# Nanobody design against a DUF192 domain-containing protein

The target was a DUF192 domain-containing protein from unclassified Chloroflexota.

Target sequence: MAGHPLAIRNTTRDTTVAGRVTSARNFWTSFRGLMGRASIDPDEGLWMPGVTSIHMFFMRFPIDCAFLGSEAPDGTRPVIAVRHRLPPWIGLVWTVRGARGVLELAPGTLERSGTQVGDRLAFVDARRSGE

Starting nanobody, numbered sequentially along the chain: QVQLQESGGGLVQAGGSLRLSCAASGRTFGLYEMGWFRQAPGKEREFVATVSSFGIRTVYADFVKGRFTLSRDNAKNMVYLQMNSLKPEDTAVYYCGAGGGHTIATYPEGYDYWGQGTQVTVSS

A model of the two together, with the target as the first chain:
């Protein structure tokens, strides 16, 4: 596993966005994460730091995505932009000003968690969240 | 598992041109996002330009304003930054970086591999 498992909480709405999120820190994690798959589990996500734009070339299923800003001292990040059900192959998000990374999620996740622009998201250790 | 080597830097007068090259070693060069960043003394590494895996999209920093052109030659594992109409403000060490996936990263955290840099100095 390329990184420790994370869970993402929407602290503004007091909801869980995704309980099993992997941080993509290198080419192979990002490339093999979603691009080689036929689907993504409902509770699954991929955090990609440094990313301000995405393209869906080689993607085989739609995704929800949330572009997040800089980490605040409390460890949360603001949601800068969202996209619901970005379509495979043709989906494109132009550079998102203010974004410091993107969270890629199963389609429908943003609606289910109530996540909107301006909300605050926290990254927590998934193994600790079940204690 | 990619090594990057920049070249083509040097001293040039304002208004002049330089072509920076980044040679990449390793397999599957076409799968990498390849970007250029620059760093002036006392400043943080600043985004200049990047081209996505397979060359689908190219993105430039706002300050470039059409003066620089980024291209890639996957057959030779090379990335080129043609820099025209150079200004003294362009003086910096220029770094080539490699990342991956279906993304465009405009911050250094999105890149896993870096070259050692090449100095560009633009005199007035």
């Amino acid at each position: 596993m390329a990184g420790h498992p994370l869970a993402i909480r929407n602290t503004t709405r007091d909801t869980t966005v995704a309980g099993r999120v992997t941080s993509a820190r290198n080419f192979w994690t990002s490339f093999r994460g979603l691009m080689g798959r036929a689907s993504i589990d409902p509770d699954e996500g991929l955090w990609m730091p440094g990313v301000t734009s995405i393209h869906m070339f080689f993607m085989r299923f739609p995704i929800d995505c949330a572009f997040l800003g800089s980490e605040a001292p409390d460890g949360t990040r603001p949601v800068i932009a969202v996209r619901h059900r970005l379509p495979p192959w043709i989906g494109l998000v132009w550079t998102v000003r203010g974004a410091r990374g993107v969270l890629e999620l199963a389609p429908g996740t943003l609606e289910r968690s109530g996540t909107q622009v301006g909300d605050r998201l926290a990254f927590v250790d998934a193994r600790r969240s079940g204690e | 598992q990619v090594q990057l080597q920049e070249s083509g830097g040097g001293l040039v007068q304002a208004g002049g041109s330089l072509r920076l090259s980044c040679a990449a070693s390793g397999r599957t060069f076409g799968l990498y996002e390849m970007g250029w960043f620059r760093q002036a003394p006392g400043k943080e590494r600043e985004f200049v330009a990047t081209v996505s895996s397979f060359g689908i999209r190219t993105v430039y920093a706002d300050f470039v304003k059409g003066r620089f052109t980024l291209s890639r030659d996957n057959a030779k594992n090379m990335v080129y930054l043609q820099m025209n109409s150079l200004k003294p403000e362009d003086t910096a060490v220029y770094y080539c970086g490699a990342g991956g996936g279906h993304t465009i990263a405009t911050y250094p955290e999105g890149y896993d591999y870096w070259g050692q840099g090449t100095q560009v100095t633009v005199s007035s």

All structures and outcomes here were predicted by a model, and none was tested experimentally.

## 1. Positions 56 and 107

This variant had serine in place of Ile56 (CDR2) and phenylalanine in place of Tyr107 (CDR3). Ile56 had rested on target Phe57, while Tyr107 lay against target Gly50, Thr52 and Arg100, hydrogen bonding to Arg100 and the Gly50 backbone.

Predicted binding was far weaker, so the starting design remained the baseline. No reliable pose emerged. Losing either the hydrophobic side chain or the tyrosine hydroxyl could have been responsible.

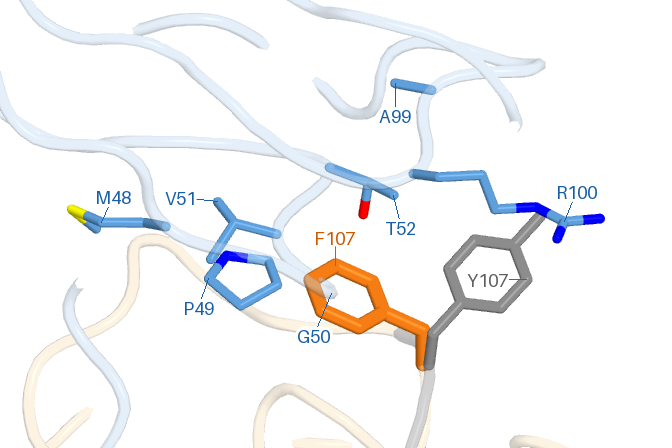
Phenylalanine in place of Tyr107, overlaid on the baseline pose near target Gly50, Thr52 and Arg100, with the old side chain gray, the new one orange and target residues blue. Here and below, any dashes link polar atoms that lie close in one sampled model; only those that persist from model to model count as bonds in the text.

## 2. Positions 54 and 104

Tyrosine went in place of Phe54 (CDR2), which had touched target Phe58, and leucine in place of Ile104 (CDR3). Ile104 had leaned on target Ser53 and formed backbone hydrogen bonds with Thr52 and Ser53.

The variant ranked far lower and was dropped. Although both replacements were conservative, the model could not place the nanobody with confidence. Isoleucine's beta branching may help hold the extended backbone that pairs with this target strand.

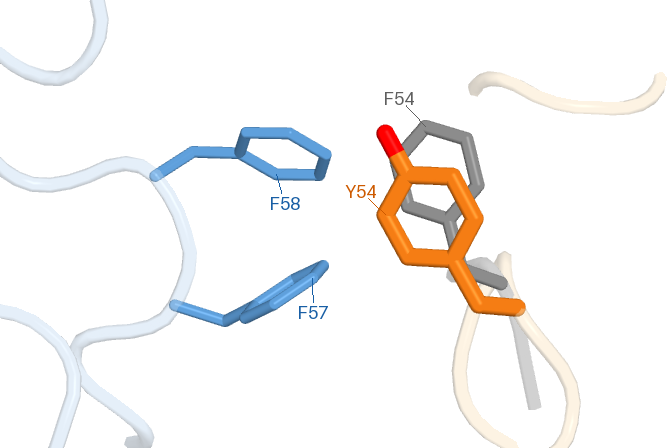
Tyrosine in place of Phe54, overlaid on the baseline pose beside target Phe57 and Phe58.

## 3. Positions 102 and 104

CDR3 received asparagine in place of His102 and serine in place of strand-pairing Ile104. His102 had sat among target Met35, Met48, Ile54, His55, Met59 and Glu104, hydrogen bonding to Glu104 and the His55 backbone.

The predicted effect was strongly negative, and the baseline stood. There was no dependable pose. Two smaller polar side chains probably supplied too little packing at the center of the interface.

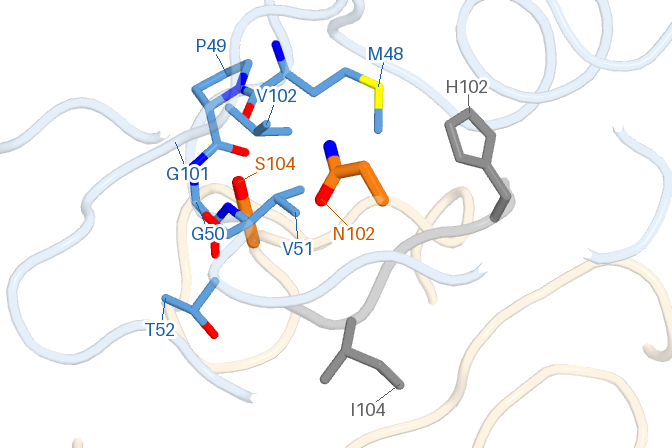
Asparagine in place of His102 and serine in place of Ile104, overlaid on the baseline pose near target Met48, Val51 and Thr52.

## 4. Positions 107 and 112

The replacements were tryptophan in place of Tyr107, next to target Gly50, Thr52 and Arg100, and histidine in place of Asp112 (CDR3). Asp112 had touched target Asn26 and hydrogen bonded to the Phe27 backbone.

Predicted binding improved, and this variant became the baseline. Trp107 kept the Gly50 backbone bond, lay against Arg100 and now hydrogen bonded to the backbone of target Ala99. His112 met Phe27, and binder Gly101 gained a backbone bond to target His55. An indole offers arginine a broad face and carries its own hydrogen bond donor, which may have helped, though His112 could share the credit.

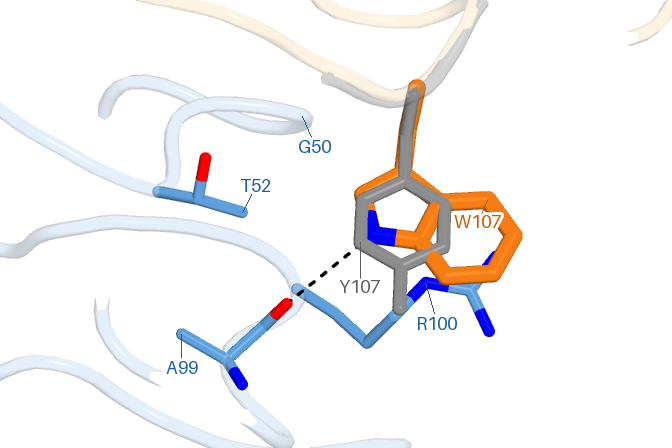
Tryptophan in place of Tyr107, with target Gly50, Thr52, Ala99 and Arg100.

## 5. Positions 99 and 105

This CDR3 variant carried asparagine in place of Gly99, which had no stable target contact, and serine in place of Ala105, which had rested on target Val51.

It was inferior by the score and was set aside. Asn99 only grazed target Phe27 and Ser30, Ser105 scarcely reached Val51, and binder Gly101 lost its bond to target His55. Serine may suit valine less well than alanine does, or the loop may need glycine's flexibility.

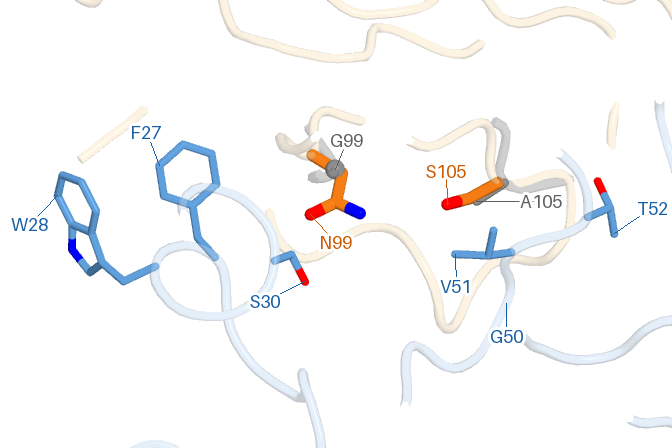
Serine in place of Ala105 and asparagine in place of Gly99, with target Phe27, Ser30 and Val51.

## 6. Positions 32 and 54

Lysine was put in place of Tyr32 (CDR1) and isoleucine in place of Phe54. In the baseline, these rings had touched target Trp28 and Phe58, respectively.

Predicted binding was weaker, and neither replacement was kept. Lys32 shifted to target Phe31 and Ile54 to target Phe57. These aromatic patches may prefer aromatic partners.

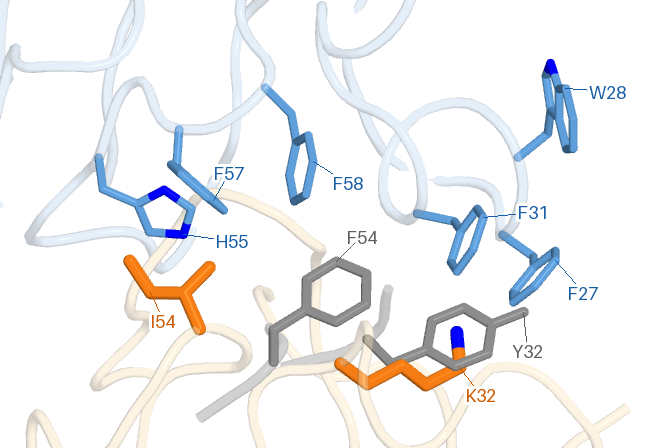
Isoleucine in place of Phe54 and lysine in place of Tyr32, with target Trp28, Phe31, Phe57 and Phe58.

## 7. Positions 105 and 109

Here CDR3 had methionine in place of Ala105, the neighbor of target Val51, and alanine in place of Glu109, which had lain against target Pro49.

The variant ranked much lower and was discarded. Its placement on the target was uncertain. Methionine may have crowded Val51, or shortening Glu109 may have removed support for the loop.

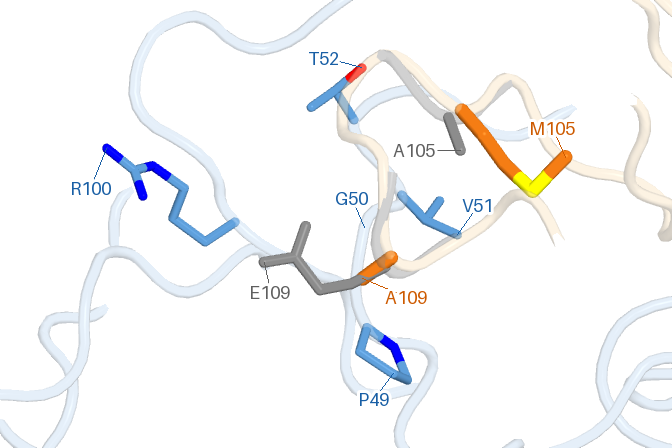
Methionine in place of Ala105 and alanine in place of Glu109, with target Pro49, Gly50 and Val51.

## 8. Positions 99 and 104

Leucine stood in place of Gly99, which lacked a regular target partner, and glutamate in place of Ile104, alongside target Thr52 and Ser53.

Predicted binding was sharply reduced, leaving the baseline as it was. No convincing pose was found. A charged, unbranched side chain may have disturbed the strand pairing, and leucine may have restricted the base of the loop.

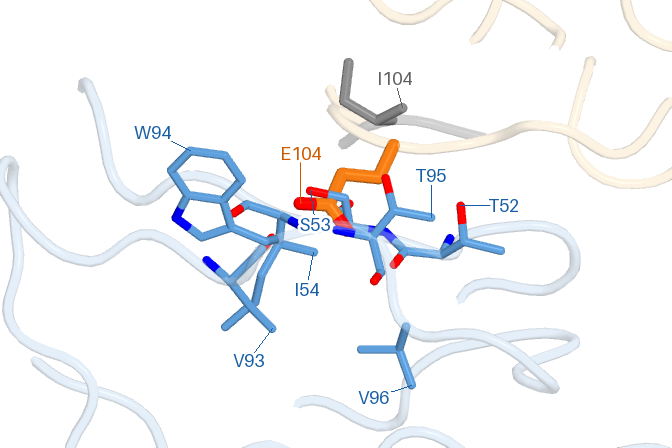
Glutamate in place of Ile104, overlaid on the baseline pose near target Thr52, Ser53 and Trp94.

## 9. Positions 32 and 107

The variant combined phenylalanine in place of Tyr32, beside target Trp28, with glycine in place of Trp107, which had engaged target Gly50, Ala99 and Arg100.

By the score it was far inferior, and it was not adopted. The model settled on no trustworthy pose. Removing the whole indole seems a likelier cause than removing one hydroxyl.

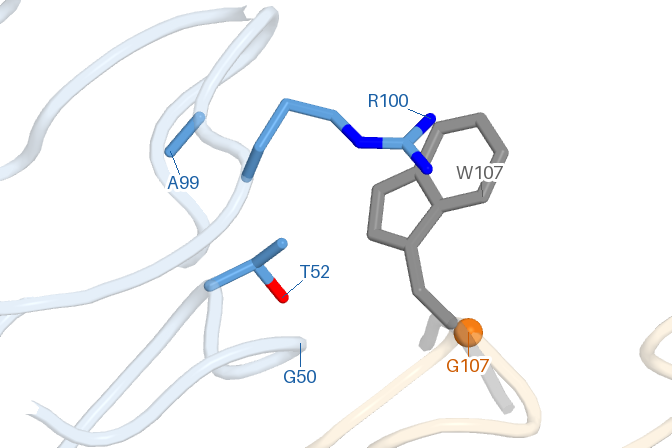
Glycine in place of Trp107, with target Gly50, Ala99 and Arg100.

## 10. Positions 101 and 113

Methionine was introduced in place of Gly101 and histidine in place of Tyr113, both in CDR3. Gly101 had offered only a backbone bond to target His55, and Tyr113 had rested on target Phe27.

Predicted binding was stronger, making this the new baseline. Met101 preserved the bond and reached target Phe31 and Met35, while His113 only brushed Phe27. Binder Leu31 also picked up target Phe27, and binder His112 picked up target Arg25 and Asn26. Methionine plausibly covered hydrophobic surface that glycine had left unused.

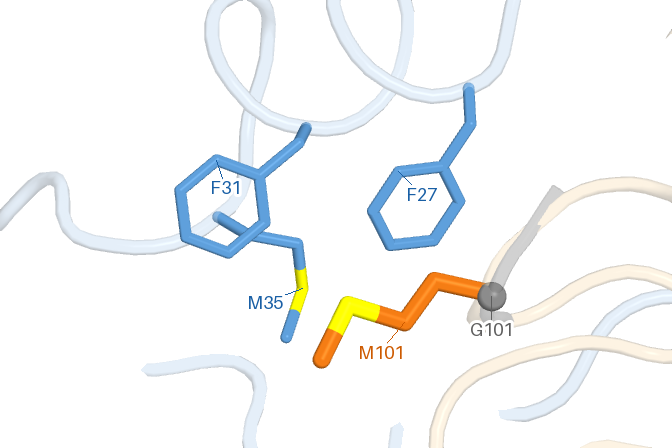
Methionine in place of Gly101, with target Phe27, Phe31 and Met35.

## 11. Positions 30 and 57

This variant had serine in place of Gly30 (CDR1), which had no lasting target contact, and isoleucine in place of Arg57 (CDR2). Arg57 had hydrogen bonded to target Ser53 and touched Trp94.

The predicted effect was positive, and both replacements joined the baseline. Ser30 likewise found no steady partner, while Ile57 settled against target His55. A compact nonpolar side chain may fit there better than a long charged one, although an indirect effect of Ser30 was also possible.

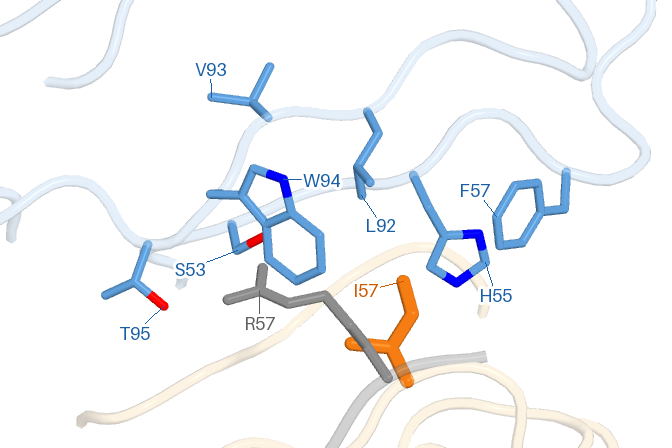
Isoleucine in place of Arg57, with target Ser53, His55 and Trp94.

## 12. Positions 32 and 102

Phenylalanine went in place of Tyr32, now against target Phe27, and tyrosine in place of His102, which had contacted target Leu34, Met48, Ile54, His55 and Glu104.

Predicted binding was essentially unchanged, so the baseline was retained. Phe32 touched target Phe27 and Phe31. Tyr102 kept the bonds to His55 and Glu104 and added one to the Leu34 backbone, but no longer touched Met48. The site appeared to accept either polar ring.

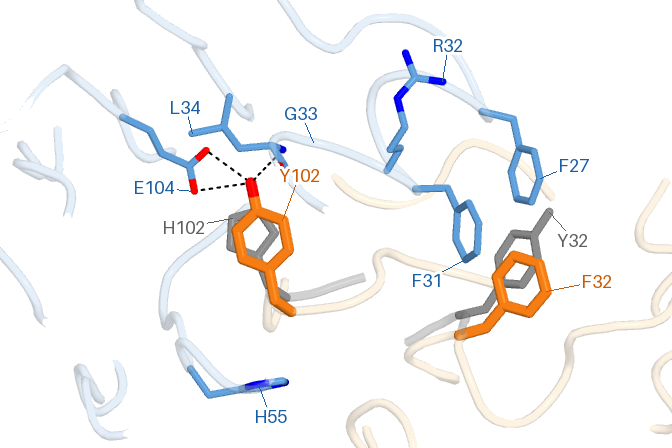
Tyrosine in place of His102 and phenylalanine in place of Tyr32, with target Phe27, Phe31, Leu34, His55 and Glu104.

## 13. Positions 57 and 104

Arginine returned in place of Ile57, which had touched target His55, together with tryptophan in place of Ile104, on target Ser53.

This variant ranked far lower and was rejected. Arg57 met target Trp94 again. Trp104 maintained the backbone pairing and spread onto target Ile54, His55 and Leu92, so the contacts did not explain so large a drop. The bulky indole may have introduced strain.

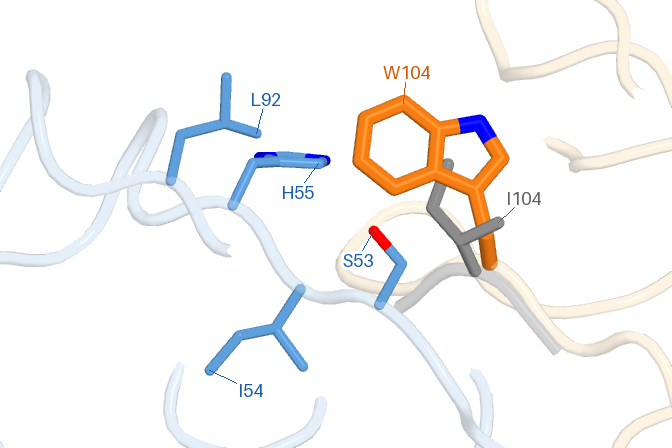
Tryptophan in place of Ile104, with target Ser53, Ile54, His55 and Leu92.

## 14. Positions 99 and 100

CDR3 took valine in place of Gly99 and glutamate in place of Gly100. Both glycines had only skimmed target Phe27.

Predicted binding was reduced, and the glycines stayed. Val99 made no consistent contact. Glu100 formed a salt bridge with target Arg32, but binder Met101 lost target Phe31 and Met35, and binder Leu31 lost target Phe27. The salt bridge apparently did not repay the lost hydrophobic packing.

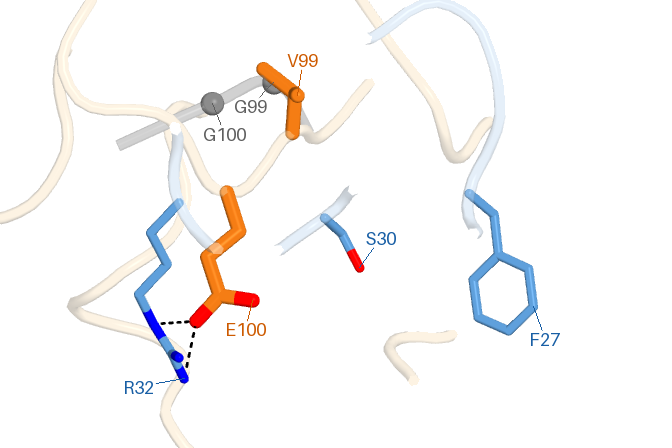
Glutamate in place of Gly100 and valine in place of Gly99, with target Phe27, Ser30 and Arg32.

## 15. Positions 104 and 107

The replacements were leucine in place of Ile104, on target Ser53, and serine in place of Trp107, against target Gly50 and Arg100.

Predicted binding was much weaker, and the baseline held. Leu104 reproduced isoleucine's contacts, but Ser107 hardly reached Gly50 and made none with Ala99 or Arg100. Binder Thr106 lost its bond to target Thr52, and binder Ile57 left target His55. The missing indole was the likelier cause, though leucine was not cleared.

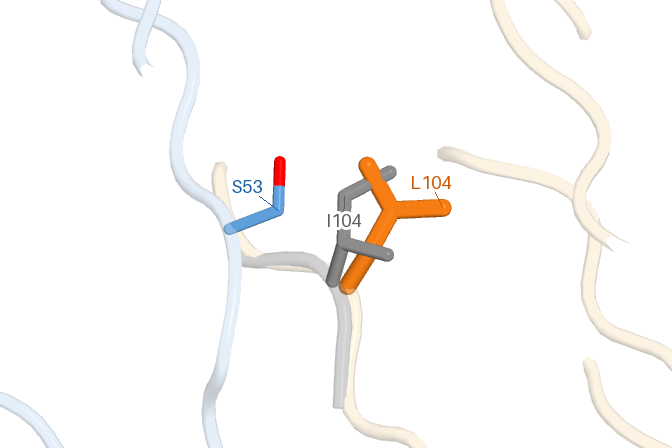
Leucine in place of Ile104, with target Ser53.

## 16. Positions 32 and 101

This variant paired phenylalanine in place of Tyr32, on target Phe27, with glycine in place of Met101, which had covered target Phe31 and Met35.

It ranked lower and was not kept. Phe32 touched Phe27 and Phe31, while Gly101 retained only the backbone bond to target His55. Since Phe32 had been tolerated in variant 12, the loss probably reflected the missing methionine.

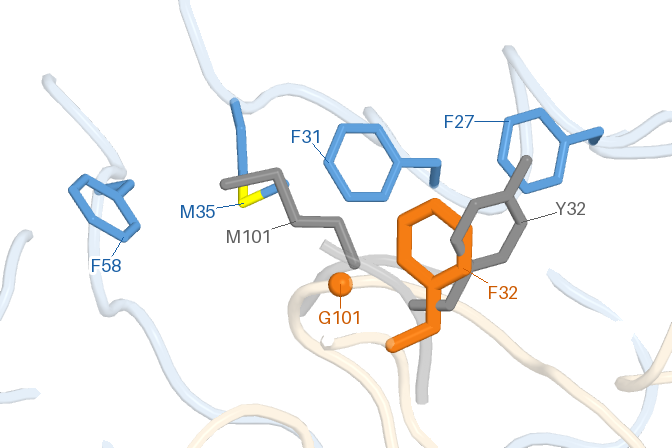
Glycine in place of Met101 and phenylalanine in place of Tyr32, with target Phe27, Phe31 and Met35.

## What the predictions favor

Variant 11 was the best design, carrying Ser30, Ile57, Met101, Trp107, His112 and His113. It ranked far higher than the starting nanobody, with moderate confidence in its predicted interface.

Final sequence: QVQLQESGGGLVQAGGSLRLSCAASGRTFSLYEMGWFRQAPGKEREFVATVSSFGIITVYADFVKGRFTLSRDNAKNMVYLQMNSLKPEDTAVYYCGAGGMHTIATWPEGYHHWGQGTQVTVSS

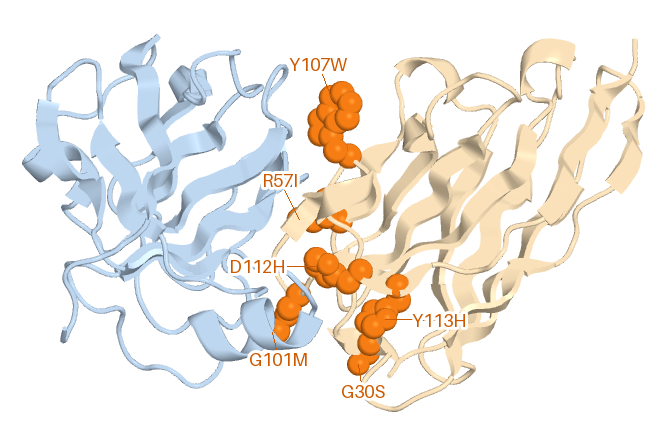
The final complex, with the target pale blue, the nanobody pale orange and side chains that differ from the start as orange spheres.

Replacements were always paired, so individual preferences remained inferences. The predictions favored an interface built on CDR3, with binder residues 101 to 107 bonding along target Gly50 to His55. This stretch did best with methionine at 101 over target Phe31 and Met35, a polar ring at 102 near target Glu104, isoleucine at 104, alanine at 105 against target Val51, and tryptophan at 107 against target Arg100. Around it, the predictions favored aromatic rings at binder positions 32 and 54, facing target Phe27 and Phe58, and isoleucines at 56 and 57, facing target Phe57 and His55.

They argued against small residues at binder position 107 and against replacing binder Ile104, Ala105, Gly99 or Gly100. Extra contacts alone, even a salt bridge, did not ensure stronger predicted binding.